# Mutating a minibinder against a secondary thiamine-phosphate synthase enzyme

The target is a secondary thiamine-phosphate synthase enzyme from unclassified Chloroflexota.

Target sequence: MVSLRQLSVPTSKAPQFVDITDAVQREVEASGVREGVALLRSRHTTAALTCTEGDPTIHEDCLELLREQMPLSRRYRHSYEGAENAVAHLAGMMVFGESTWAPIRDGKLDLGTWQRLFLVELFEPRTRTVDVAILGE

Starting binder: GREWLRENPAARRAVAFLRARRARERDPERRRLAARLIELIRRYGGERFDEEAARALLALRHAGPDLVFFVVDLFVRLIARRR

In silico complex, binder last:
Amino acid sequence: MVSLRQLSVPTSKAPQFVDITDAVQREVEASGVREGVALLRSRHTTAALTCTEGDPTIHEDCLELLREQMPLSRRYRHSYEGAENAVAHLAGMMVFGESTWAPIRDGKLDLGTWQRLFLVELFEPRTRTVDVAILGE
Amino acid sequence: GREWLRENPAARRAVAFLRARRARERDPERRRLAARLIELIRRYGGERFDEEAARALLALRHAGPDLVFFVVDLFVRLIARRR
Repeated sequence: MVSLRQLSVPTSKAPQFVDITDAVQREVEASGVREGVALLRSRHTTAALTCTEGDPTIHEDCLELLREQMPLSRRYRHSYEGAENAVAHLAGMMVFGESTWAPIRDGKLDLGTWQRLFLVELFEPRTRTVDVAILGE
Repeated sequence: GREWLRENPAARRAVAFLRARRARERDPERRRLAARLIELIRRYGGERFDEEAARALLALRHAGPDLVFFVVDLFVRLIARRR
């Protein structure tokens, strides 16, 4: 009924949308669950999760607007690791989120035609950990 | 069953969580699903619904209603299918 797994997600730049849909689908397949839900949670305050279209142009628009709303030139009280770190925390809290989920049907993630699952690197490239809980049968 | 539920604190907390979410839910279908799952836990607890499932429900205590009631519906279907 419950399968607990983890993904390691290497990131190569910041900010970055990393499509993790296929990695999550592989975990669903490994679990043997045919009907259920995949629950995803980032283990990092500076790497977020979202479900959105797999179109880099809307991702670029999102990041441009983020920079306008949270410019690096602004004074942040959380500043001892620099403005990039402050913005990463704030974007995780205010814009994206730490978790997302998708139904499982017929052993596959039951996503809308344009939906993909993303880890969003917000601070600096490294390997990020995502918890994947798979509920079902 | 009811005896297992009486003897399992995590399961009693899961039932309390379901009651609280049902009480504030406006969608009548979601309200019926929560009531159905509570009934199934009372009947099949310790057999088709175990402590791991109860802890999975409790882990959703801060989740929004779409996820909570997706999982409630999932558990109703899994328990009922195994009759």

All structures and binding outcomes here are computed predictions, not laboratory measurements.

## Mutant 1

Q: If I introduce A59M and F70Y into the binder, does predicted binding go down?

A: No, it goes up. On helix 4, A59 has no steady contact, whereas M59 reaches target L39, D131 and A133, plausibly filling empty space. On helix 5, Y70 keeps F70's contact with target V37 but loses W101 and P103. The whole binder also shifts, so credit is hard to assign. This mutant becomes the parent sequence.

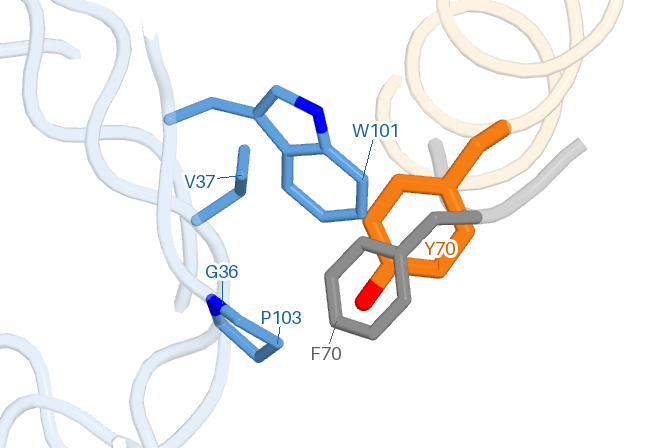
F70Y near target V37, W101 and P103, with the old side chain gray, the new one orange and target residues blue. The close-ups each come from a single predicted structure, whose polar contacts are dashed; the discussion ignores those that don't recur across predictions.

## Mutant 2

Q: Is predicted binding gained or reduced with H62D and F75K?

A: Greatly reduced, with no reliable placement of the binder. Loop residue H62 only grazes target E98, while F75 rests against target V2 and L135. Aspartate may repel E98, and lysine puts charge on a hydrophobic patch. The parent sequence stays.

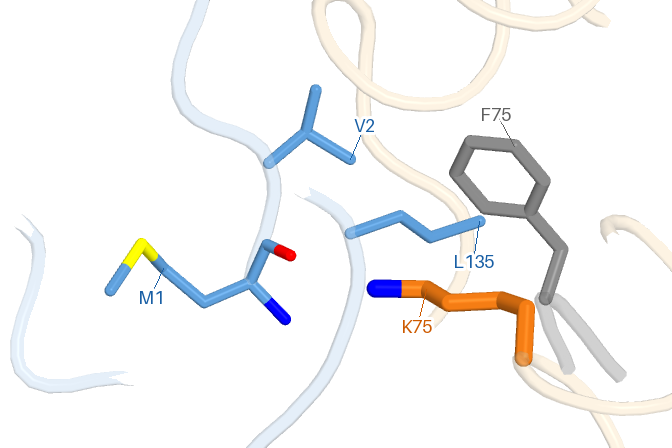
F75K near target M1, V2 and L135.

## Mutant 3

Q: Are L60V and V71A predicted to be favourable or unfavourable for binding?

A: Strongly unfavourable, so both are dropped. L60 and V71 each touch target L39. The mutant has no dependable binding position, perhaps because shortening both leaves that leucine poorly covered.

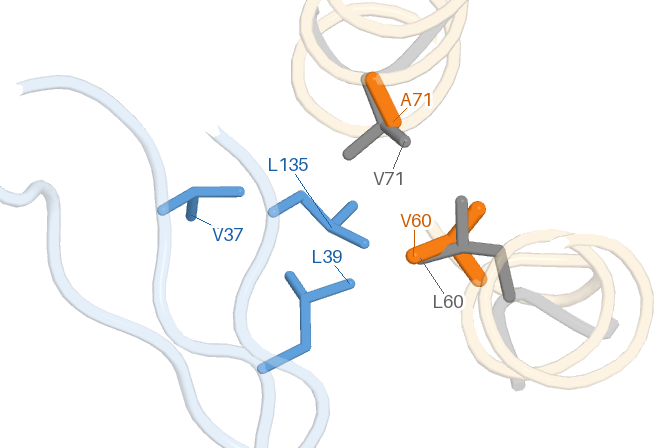
L60V and V71A near target V37, L39 and L135.

## Mutant 4

Q: Would you expect A53Y and V71F to destabilise the complex?

A: Yes, it is likely severely destabilised, and neither is kept. A53 brushes target V2, and V71 meets target L39. Two aromatic rings may overcrowd these sites, though the mutant's placement is too uncertain to tell.

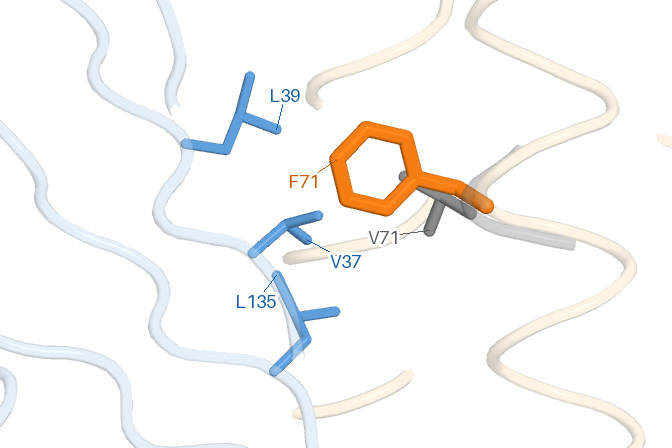
V71F near target V37, L39 and L135.

## Mutant 5

Q: What is the expected effect of M59Y and L78H on binding?

A: They are expected to diminish it sharply, leaving no convincing complex. A rigid tyrosine may not fit where flexible M59 meets target L39, D131 and A133. Histidine also makes L78's site, against target G136 and E137, more polar. Both are discarded.

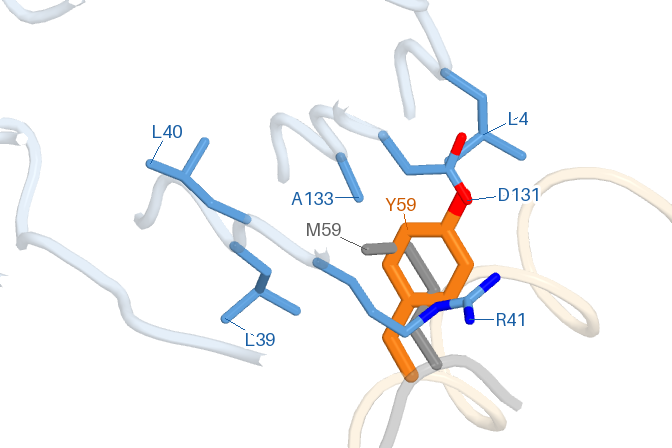
M59Y near target L39, D131 and A133.

## Mutant 6

Q: I'm planning to introduce M59A and Y70L. What happens to binding?

A: Predicted binding decreases steeply, and the parent sequence stands. Alanine is probably too short for M59's site by target L39, D131 and A133, while leucine removes the ring beside target V37. No trustworthy arrangement emerges.

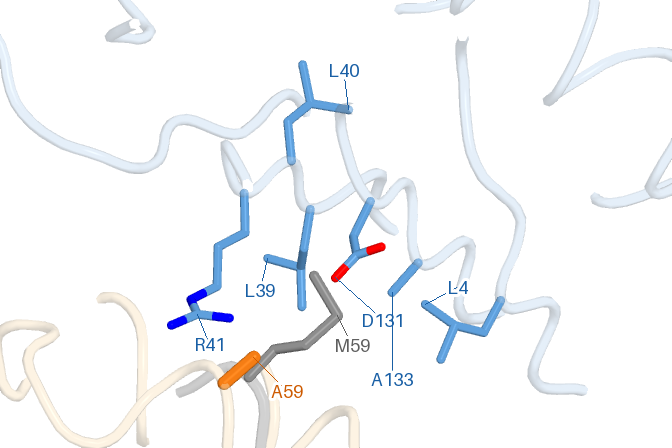
M59A near target L39, D131 and A133.

## Mutant 7

Q: If I introduce V71I and L78R, does predicted binding go down?

A: Yes, it drops heavily, so neither is kept. Isoleucine adds bulk against target L39, and arginine replaces the leucine beside target G136 and E137. A salt bridge to E137 is conceivable, yet the binder finds no clear position.

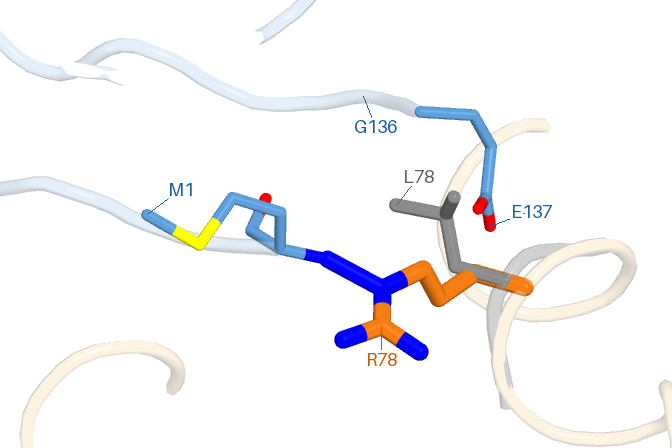
L78R near target M1, G136 and E137.

## Mutant 8

Q: Is predicted binding gained or reduced with E52A and L74I?

A: Gained. On helix 4, E52 lies against target L4, whereas A52 only skims V2 and L4. On helix 5, I74 keeps L74's contact with target L135 and trades G136 for G36 and V37, while Y70 gains target W101. Better hydrophobic fit or removing charge near L4 could explain it. This is the new parent sequence.

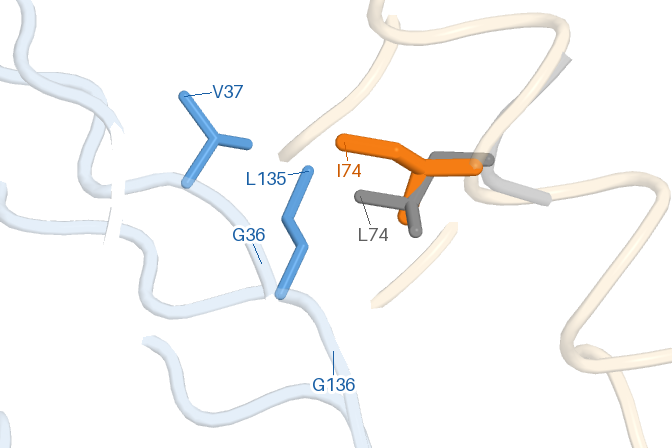
L74I near target G36, V37, L135 and G136.

## Mutant 9

Q: Are A53M and Y70F predicted to be favourable or unfavourable for binding?

A: Unfavourable, and both are dropped. M53 touches target V2 just as alanine does, so its length adds no partner. F70 retains target V37 but loses W101. Elsewhere, A52 gains target L4 and L78 loses target G136.

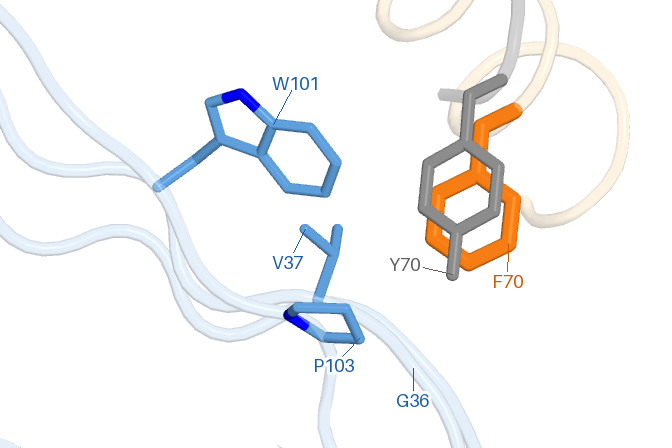
Y70F near target V37 and W101.

## Mutant 10

Q: Would you expect A56W and L67M to destabilise the complex?

A: Yes, it is likely destabilised. Where A56 makes only glancing contacts, W56 spreads across target V2, L4, V37, L39 and A133 to L135, hydrogen bonding to the I134 backbone. M67 keeps L67's partners, target L39 and W101. However, binder A53, R55 and L60 lose contacts, suggesting that tryptophan props helix 4 away. The parent sequence stays.

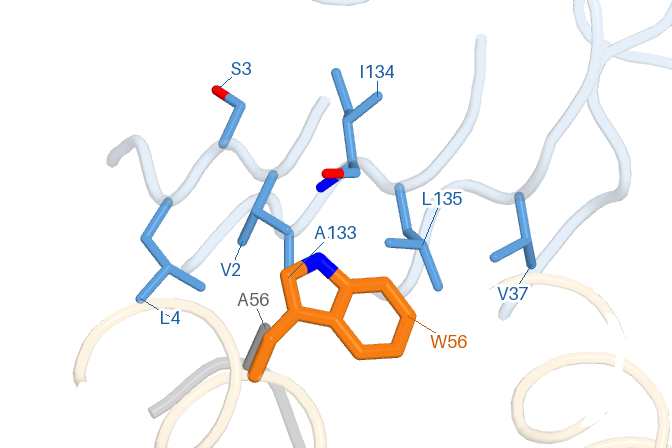
A56W near target V2, L4, V37, A133, I134 and L135.

## Mutant 11

Q: What is the expected effect of A53L and L67I on binding?

A: They are expected to diminish it greatly, so neither is kept. L53 still meets target V2, and I67 still meets target L39 and W101. A56 gains target L135, but R55 loses target L4 and F75 loses V2. These modest changes hardly explain so large a fall.

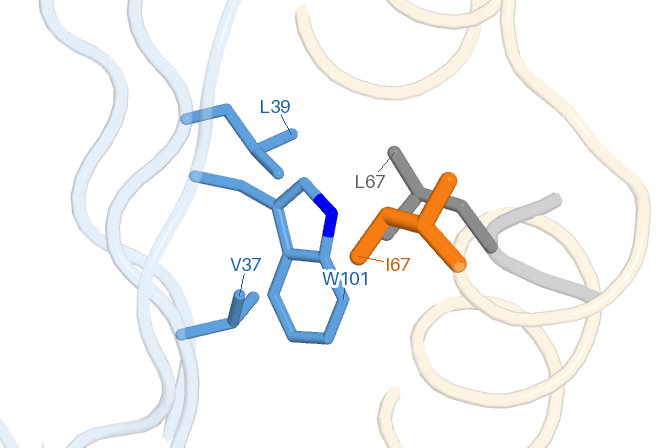
L67I near target V37, L39 and W101.

## Mutant 12

Q: I'm planning to introduce R55K and L67F. What happens to binding?

A: Predicted binding decreases, and both are discarded. K55 touches target L4 as arginine does. F67 adds target V37 to L39 and W101, but Y70 loses W101 and I74 loses target G36. The ring may displace its neighbours on helix 5.

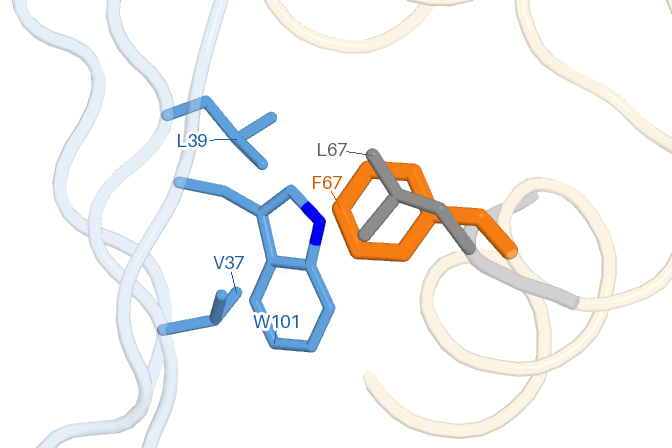
L67F near target V37, L39 and W101.

## Mutant 13

Q: If I introduce R61F and Y70L, does predicted binding go down?

A: Yes, it plunges, and the binder cannot be placed reliably. Replacing loop residue R61 removes a like charge near target R41, but any benefit may be outweighed by losing the Y70 ring against target V37 and W101. The parent sequence stands.

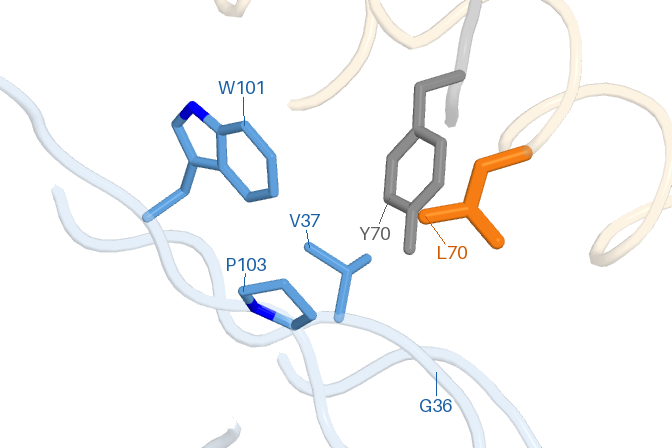
Y70L near target V37 and W101.

## Mutant 14

Q: Is predicted binding gained or reduced with I74Y and R82N?

A: Greatly reduced, so both are dropped. Y74 keeps target L135 and hydrogen bonds to the G136 backbone, but gives up G36 and V37. A53 and L78 also lose contacts. Loop position 82 has no steady partner either way, making the bulky tyrosine the likelier cause.

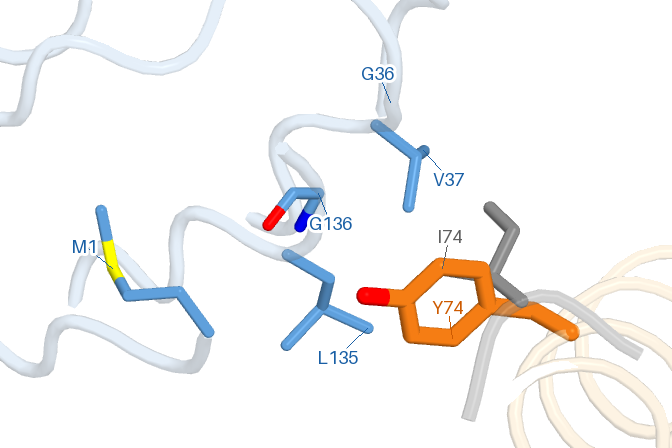
I74Y near target G36, V37, L135 and G136.

## Mutant 15

Q: Are Y70F and R82S predicted to be favourable or unfavourable for binding?

A: Neither; they look neutral, and the parent sequence stays. F70 keeps target V37 and W101, and position 82 remains without a steady contact. The hydroxyl therefore seems dispensable, which points to A53M as the problem in mutant 9.

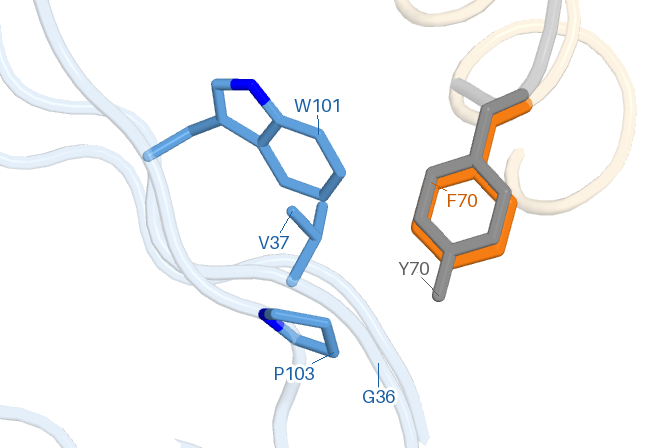
Y70F near target G36, V37, W101 and P103.

## Mutant 16

Q: Would you expect Y70L and I74A to destabilise the complex?

A: Yes, it is likely badly destabilised, and neither is kept. L70 holds target W101 but loses V37. A74 loses target G36 and V37 and scarcely reaches L135. Together, the smaller side chains probably leave V37 uncovered.

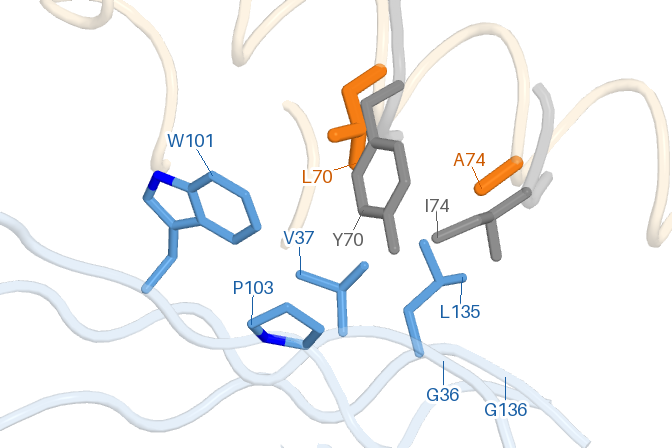
Y70L and I74A near target G36, V37, W101 and L135.

## Mutant 17

Q: What is the expected effect of F75L and L78I on binding?

A: They are expected to enhance it. L75 keeps target L135 but releases V2, and I78 keeps target G136 but releases M1 and E137. A56 now settles against L135. Compact side chains on helix 5 may let helix 4 seat better. Both are carried forward.

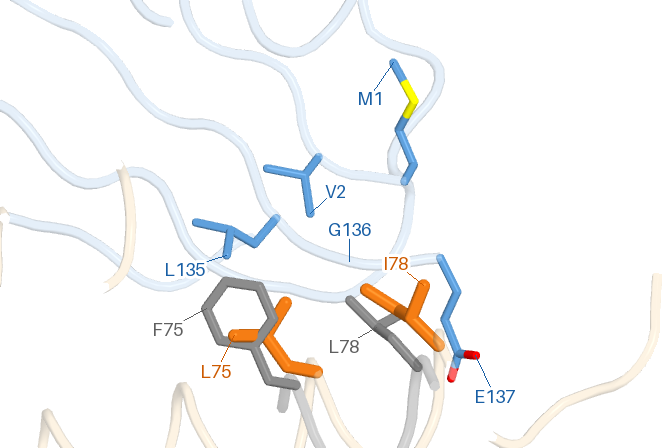
F75L and L78I near target M1, V2, L135, G136 and E137.

## What the predictions favour

Mutant 17 is the best design overall. It carries E52A, A59M, F70Y, L74I, F75L and L78I, and is predicted to bind far better than the starting binder, with a confidently modelled interface.

Final binder: GREWLRENPAARRAVAFLRARRARERDPERRRLAARLIELIRRYGGERFDEAAARALLMLRHAGPDLVFYVVDILVRIIARRR

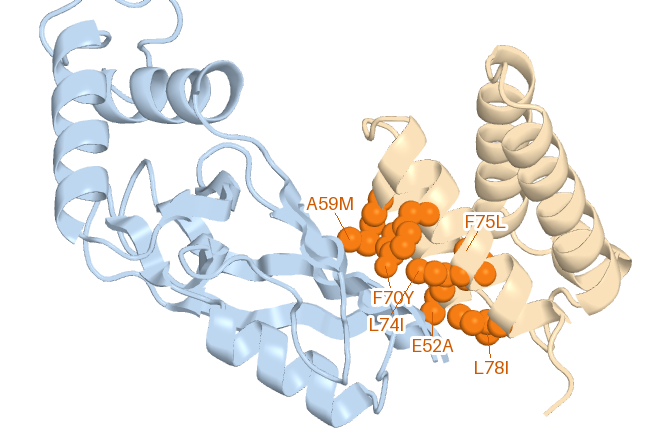
The final complex, with the target pale blue, the binder pale orange and the mutated side chains as orange spheres.

Because mutations come in pairs, individual preferences are inferences. The predictions favour close hydrophobic cover of the target's strands by binder helices 4 and 5. Target L39 is surrounded by M59, L60, L67 and V71, with flexible M59 also reaching L40, D131 and A133. Target V37 and W101 suit an aromatic ring at binder position 70. Medium aliphatic side chains at 74, 75 and 78 cover target G36, V37, L135 and G136, while small alanines at 53 and 56 fit against target V2 and L135.

At the edges, binder R55 lies against target L4, Y70 hydrogen bonds to the target G36 backbone, and R61 and R81 form salt bridges with target E98 and E137, respectively.

The predictions argue against enlarging binder positions 53 and 56, replacing M59, L67 or V71, putting leucine at 70, making 74 tiny or aromatic, and adding charge at 75 or 78. Extra contacts at one position appear to help little when its neighbours lose theirs.